Mutating a minibinder against a Rieske domain-containing protein

The target was a Rieske domain-containing protein from Bacteroidota, or possibly one domain of it.

Target sequence: MGGIDTKNTSYLFIVFNVFNYPFMKFNHISIWTLLFLGVACGCKKNKTIYFPNVGFEQYVYLNNPSSFPLTSPGGHLLMEGGYRGLIIYRRTLNGNSADFGVYDRACPEHFDEDCSVLEISDDGLFAECPCHGEQYLLLDGSPSGNAELPLHPYPAILNGDVLYISN

Starting minibinder, 67 residues: VPKINLSSKERRIVRRLRQEAIKGLATMLKLYRAVQNKKGKDAEALREAIQITIDTLQALIRILRDL

Here is the predicted structure of the unmutated complex.
Amino acid sequence: MGGIDTKNTSYLFIVFNVFNYPFMKFNHISIWTLLFLGVACGCKKNKTIYFPNVGFEQYVYLNNPSSFPLTSPGGHLLMEGGYRGLIIYRRTLNGNSADFGVYDRACPEHFDEDCSVLEISDDGLFAECPCHGEQYLLLDGSPSGNAELPLHPYPAILNGDVLYISN
Amino acid sequence: VPKINLSSKERRIVRRLRQEAIKGLATMLKLYRAVQNKKGKDAEALREAIQITIDTLQALIRILRDL
């Protein structure tokens, strides 16, 4: 039962002298450099991975039969473009560019995974990620449920009956 | 820019209200689809009323997100 205090005191004293003696002998820059390197080595990242920036152009001809779903509010169209494809969503029928939301079909939280291609919910309101069931409201790309990041948007410009989408 | 100070109970009510507005939006979109090809002045008036309701629900959903 005895001896624990002596052992703990000796260990703590040795540790204290080892670290403090170099600090007092050398300037503070060396200590800060070692601490900085330790922090940098331990840094792990989700914030350092950015959504891929893929250049593309797409044209949607709203008078084509293939674009029929976009003639109704809440309609959507899936097509090629961007990183994992495009989701084109019809918000309203006001006849201007604000009628449309255009998003990358990649889940913004899992875009580097094979499961990351978004699927549209049966009610047409959400894009859903197969990876972990993340949901995104197509109205504005906002995250829902267990999602934290919004959908990746692209600009879209309506000229007559042609929607121009680019990056 | 939050201008409205909300309690934690009030924030839960706002979140529930937003969820109900999204359900209402789903219903209005379904209703629009059921009448989108109907002909006549009454069908046109109904589609216009549904579009106004959709616009209002969408604005509410966006405002409630930012509270």

The site on the target consisted largely of loops and strands. Pro73, Leu93, Leu125, Phe126, Leu137 and Leu139 offered nonpolar surface, interspersed with polar groups and the charges of Arg91 and Asp140. The binder faced it with two helices.

All structures and effects on binding described here came from computation, not experiment. Each design was made from the parent sequence, meaning the best so far, and compared with it. Mutations were always in the binder.

1. Lysine in place of Ile22 ranked far worse. The isoleucine, in the first helix, had rested against the target's Phe126 and Leu137, and the mutant could not be placed reliably on the site. A charge was probably costly to bury against these nonpolar side chains.

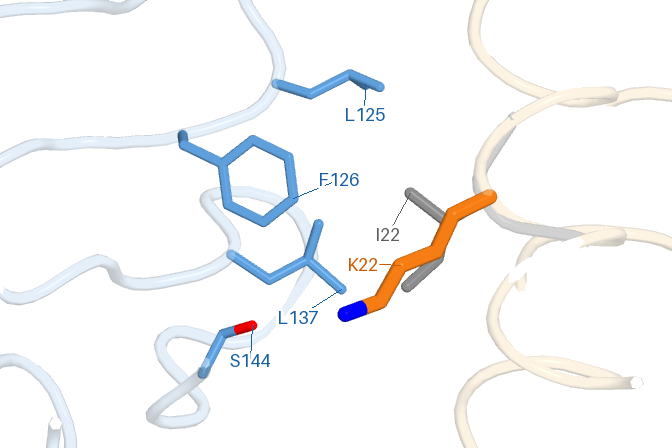
Lysine in place of Ile22, overlaid on the parent pose near target Phe126 and Leu137, with the old side chain gray, the new one orange and target residues blue. The close-ups each come from a single predicted structure, whose polar contacts are dashed; the discussion ignores those that don't recur across predictions.

2. Proline in place of Gln51, together with isoleucine in place of Arg65, was strongly disfavored by the calculation. From the second helix, Gln51 had touched target Leu93 and Arg65 had formed a salt bridge with target Asp140. No dependable binding arrangement emerged. Proline can disrupt a helix and isoleucine cannot pair with an acid, so either mutation could have been responsible.

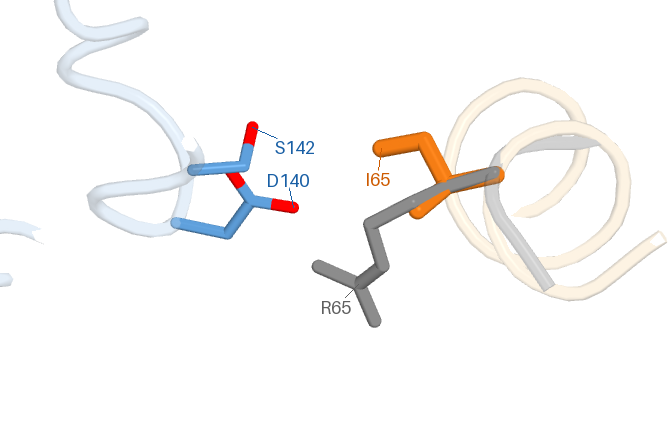
Isoleucine in place of Arg65, overlaid on the parent pose near target Asp140 and Ser142.

3. With proline in place of Tyr32 and serine in place of Gln58, the modelled interface deteriorated sharply. The tyrosine, in the first helix, had covered target Ser72 and Pro73, whereas proline made no lasting contact. Serine, in the second helix, still reached target Leu139. The binder shifted, and its Gln36 lost a hydrogen bond to target Ser72. New contacts with target Thr92 and the Asp140 backbone apparently could not offset the missing ring or a distorted helix.

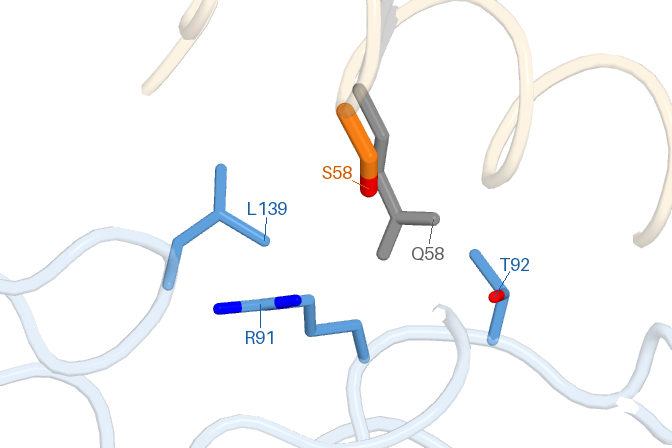
Serine in place of Gln58 near target Arg91, Thr92 and Leu139, with the parent overlaid on the new pose.

4. Leucine in place of Tyr32 ranked far worse, and the binder's position became uncertain. Since leucine suits helices well, the result suggested a need for the tyrosine itself, whose flat ring could lie against target Pro73.

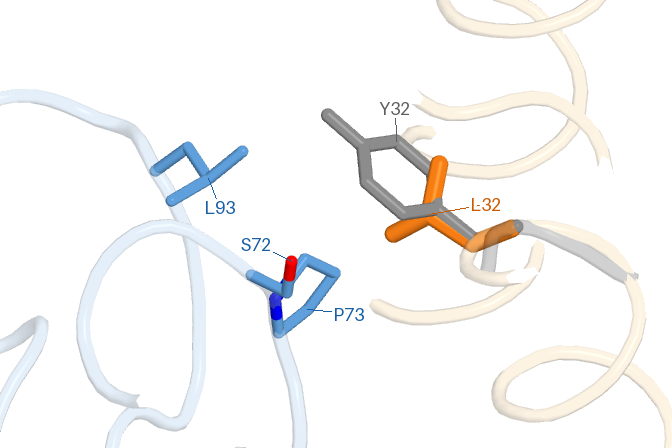
Leucine in place of Tyr32, overlaid on the parent pose near target Ser72, Pro73 and Leu93.

5. Glutamine in place of Leu29 was expected to enhance affinity. This first-helix position kept its contacts with target Pro73 and Gly74 and added a hydrogen bond to target Tyr89, suggesting that a polar tip suited the spot. The binder's Tyr32 also reached target Leu93, while its Gln36 exchanged the bond to target Ser72 for bonds to Thr71. This design became the parent sequence.

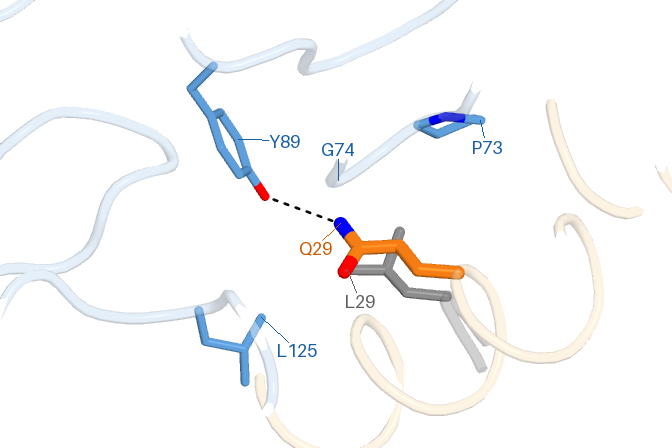
Glutamine in place of Leu29, with target Pro73, Gly74 and Tyr89.

6. Valine in place of Gln51 and aspartate in place of Arg62 left the ranking about the same. Valine met target Leu93 as glutamine had. Further along the second helix, Arg62 had sat near the target's positive Arg91, while aspartate sat near its negative Asp140, perhaps trading one repulsion for another. The binder's Leu25 gained contact with target Leu139, but its Gln58 lost a hydrogen bond to the target backbone. Neither mutation was kept.

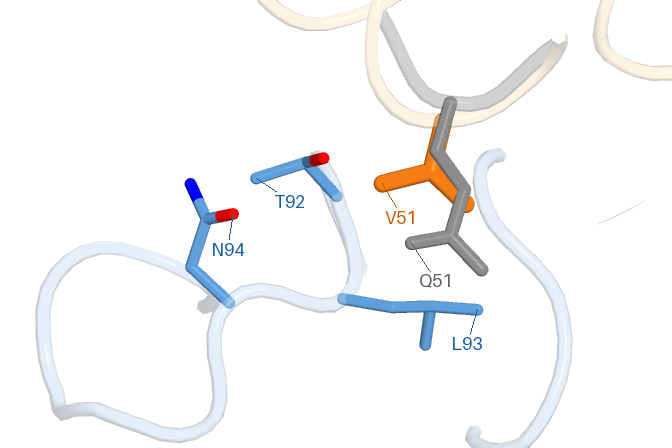
Valine in place of Gln51, with target Thr92, Leu93 and Asn94.

7. Asparagine in place of both Asp55 and Gln58 was favored by the calculation. In the second helix, Asp55 had only grazed target Thr92 and Asn94, whereas Asn55 formed a hydrogen bond with Asn94. The shorter Asn58 gave up packing against target Arg91 but retained a bond to its backbone and contact with target Leu139. An amide at 55, able to donate as well as accept hydrogen bonds, may have helped, although neither mutation was tested alone. Both were carried forward.

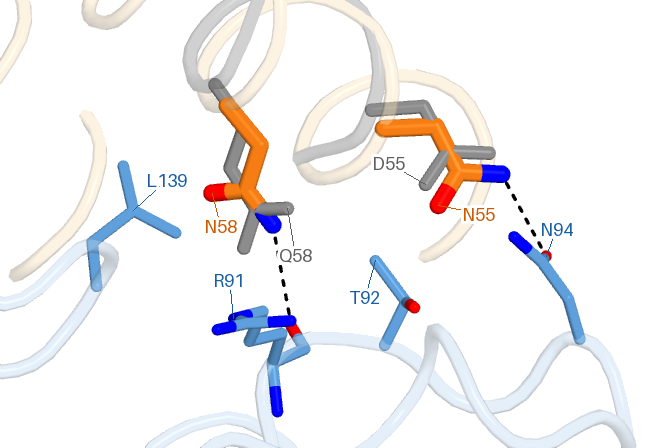
Asparagine in place of Asp55 and Gln58, with target Arg91, Thr92, Asn94 and Leu139.

8. Glutamate in place of Lys9 was computed to be neutral and was not retained. Neither residue engaged the target consistently from this early part of the first helix, which probably explained why reversing the charge mattered so little.

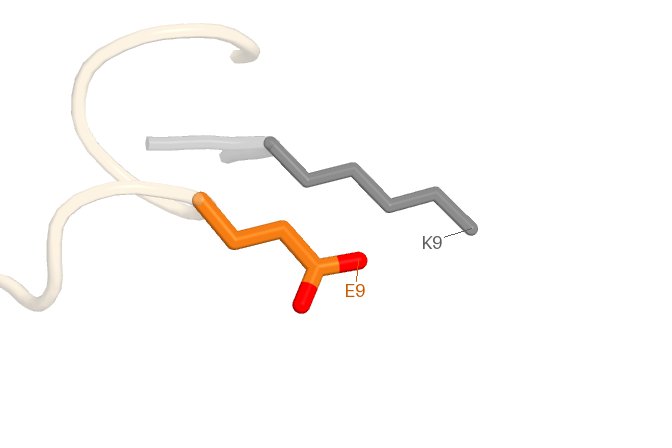
Glutamate in place of Lys9, with no target residue near enough to draw.

9. With threonine in place of Ala59, the design ranked about level with the parent sequence, which was retained. This second-helix position made no persistent target contact with either side chain.

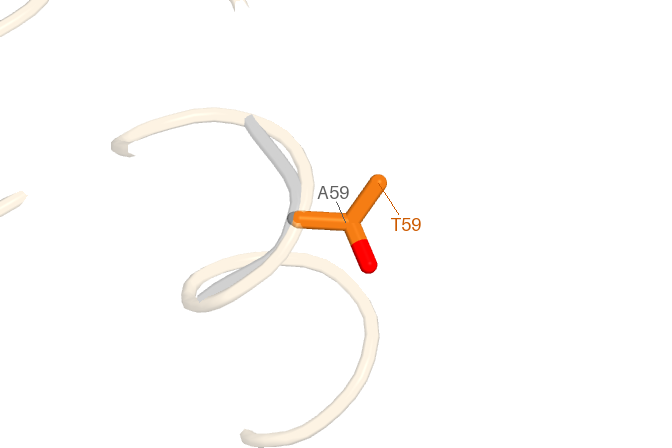
Threonine in place of Ala59, with no target residue within drawing range.

10. Glycine in place of Ala26 improved the modelled interface. The alanine, in the first helix, had leaned on target Leu125. Glycine scarcely reached it, but the binder's neighboring Leu25 now settled against that leucine, as it had in the starting design. Although glycine usually destabilizes helices, removing the methyl group may have allowed a better fit. The mutation entered the parent sequence.

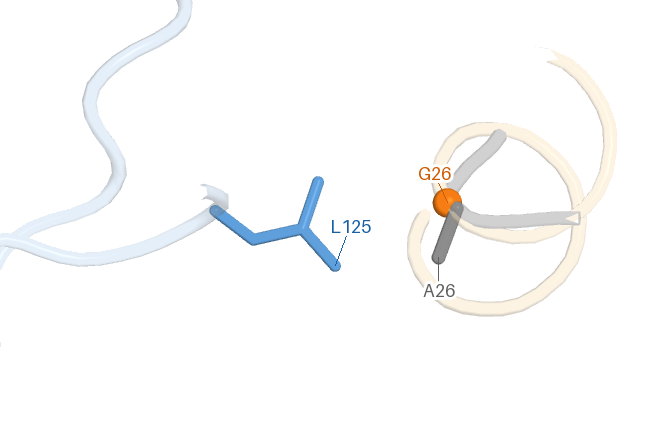
Glycine in place of Ala26, with target Leu125.

11. Alanine in place of Pro2, combined with glycine in place of Arg18, was expected to reduce affinity. Position 2, in a loop, had no stable target contact before or after. Arg18, in the first helix, had made a salt bridge with target Asp140 and a hydrogen bond with target Ser142, and both vanished. The binder's Arg65 also left Asp140 for target Leu137, Ser142 and Pro143. Losing Arg18 was the likelier cause, though this was not isolated.

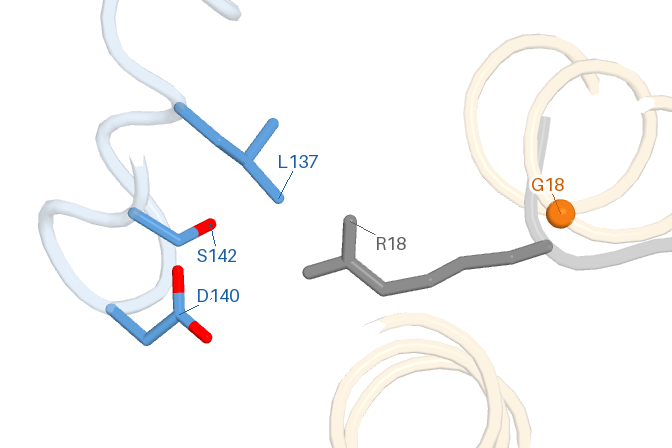
Glycine in place of Arg18, with target Leu137, Asp140 and Ser142.

12. Lysine in place of Arg18 and leucine in place of Asn55 were computed to be highly unfavorable, and no trustworthy complex was obtained. Lysine preserved the charge but may not have reproduced arginine's bonds to target Asp140 and Ser142. The leucine side chain could not hydrogen bond to target Asn94. Their separate effects remained unknown.

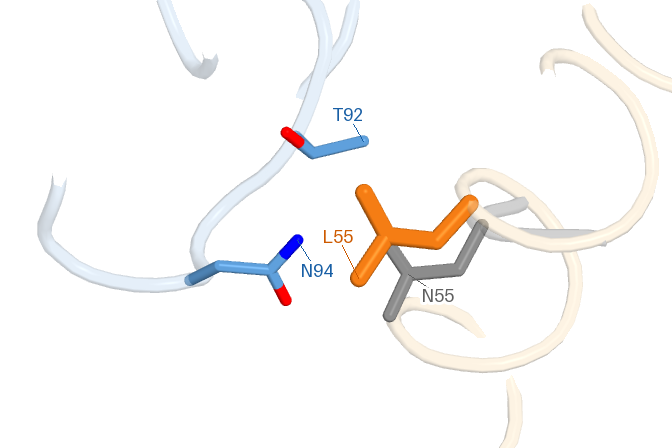
Leucine in place of Asn55, overlaid on the parent pose near target Thr92 and Asn94.

13. Histidine in place of Gln29, with phenylalanine in place of Gln51, made little difference to the ranking. Histidine stayed against target Pro73 and Gly74 without bonding to Tyr89, phenylalanine contacted target Leu93, and the binder's Asn55 gained a hydrogen bond to target Thr92. The Tyr89 bond thus seemed dispensable, or else its loss was compensated. The parent sequence stood.

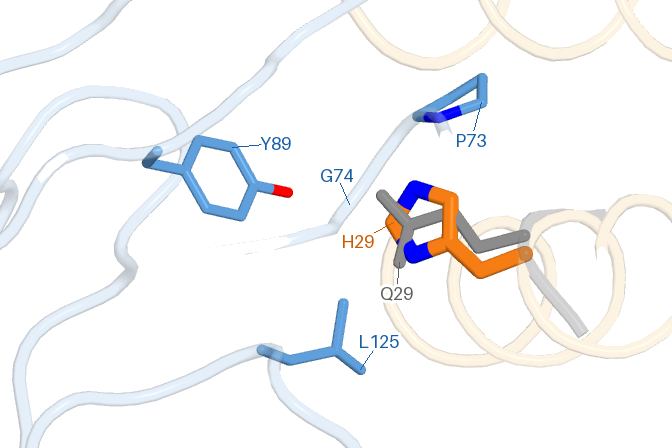
Histidine in place of Gln29, with target Pro73, Gly74 and Tyr89.

14. Histidine in place of Arg62 was neither favored nor disfavored. It removed the like charge beside target Arg91 but found no regular partner, and the binder's Arg18 lost its salt bridge with target Asp140. These effects may have cancelled, and the mutation was set aside.

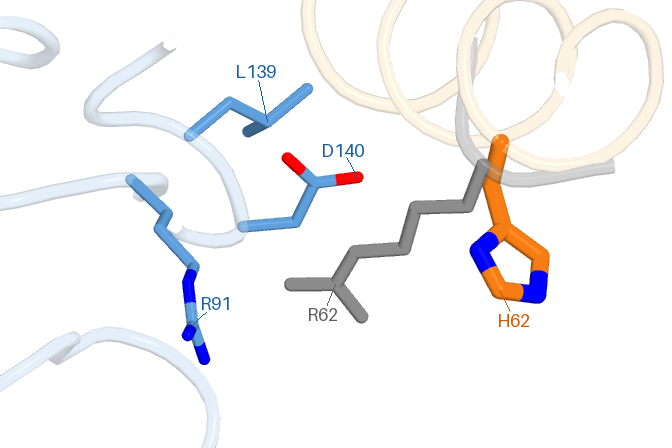
Histidine in place of Arg62, with target Arg91, Leu139 and Asp140.

15. A design with isoleucine in place of Gln29 and glutamate in place of Ile54 ranked worse. Ile29 touched target Gly74 but lost Pro73 and Tyr89. Glu54, in the second helix, still met target Pro73, bringing a charge to a nonpolar ring. The binder's Gln36 lost its bond to the target Thr71 backbone, while its Arg62 gained contact with target Leu139. Either mutation could have spoiled the fit around Pro73.

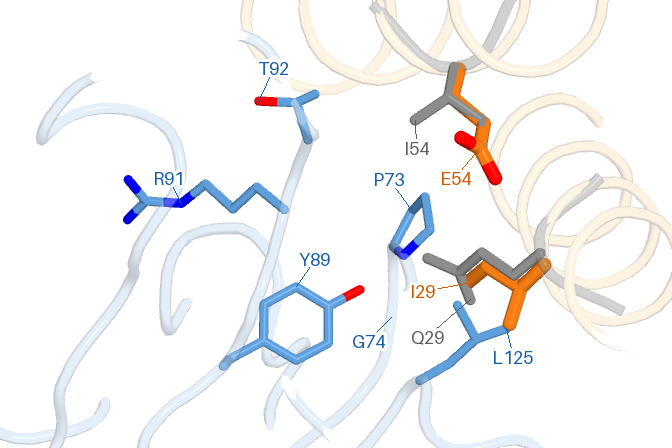
Isoleucine in place of Gln29 and glutamate in place of Ile54, with target Pro73, Gly74 and Tyr89.

16. Methionine in place of Gln36 was expected to leave affinity about unchanged. This loop residue traded hydrogen bonds with the side chain and backbone of target Thr71 for packing against target Ser72, suggesting that those bonds were replaceable. Glutamine was kept.

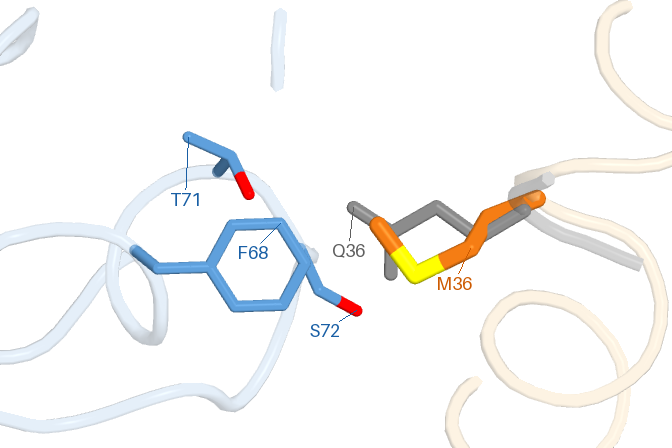
Methionine in place of Gln36, with target Phe68, Thr71 and Ser72.

The best overall was design 10, which ranked far better than the start and had a confidently predicted interface. It carried glutamine in place of Leu29, asparagine in place of both Asp55 and Gln58, and glycine in place of Ala26.

Final sequence: VPKINLSSKERRIVRRLRQEAIKGLGTMQKLYRAVQNKKGKDAEALREAIQITINTLNALIRILRDL

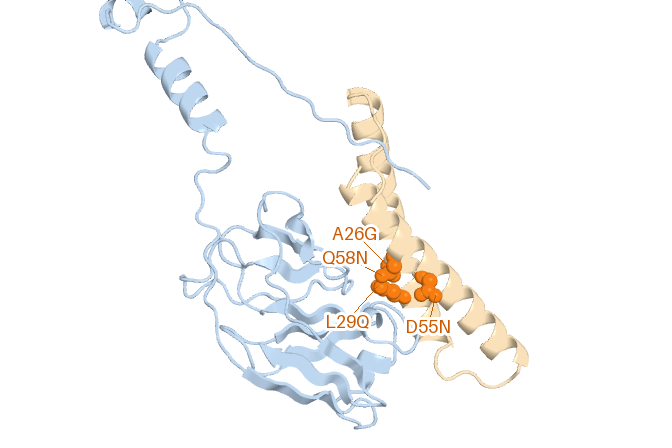
The final complex, with the target pale blue, the binder pale orange and the side chains that differ from the start as orange spheres.

Against this target, the predictions favored a binder that covered the nonpolar patches. Its first helix set Ile22 on target Leu137, Leu25 on target Leu125 with a glycine beside it at 26, and the Tyr32 ring on target Ser72, Pro73 and Leu93. Its second helix set Ile54 on target Pro73, and Asn58 and Ile61 on target Leu139. Around these contacts, the favored design had neutral polar side chains, Gln29 by target Tyr89 and Asn55 by target Asn94, plus arginines at 18 and 65 paired with target Asp140.

Binder positions 9, 36, 59 and 62 tolerated the replacements tried, as did 51 with valine or phenylalanine. The calculations argued most directly against a charge at 22 and against losing the ring at 32. On the less certain evidence of paired mutations, they also disfavored prolines in the helices, replacement of Arg18 or Arg65, an acid at 54, and purely nonpolar side chains at 29 or 55.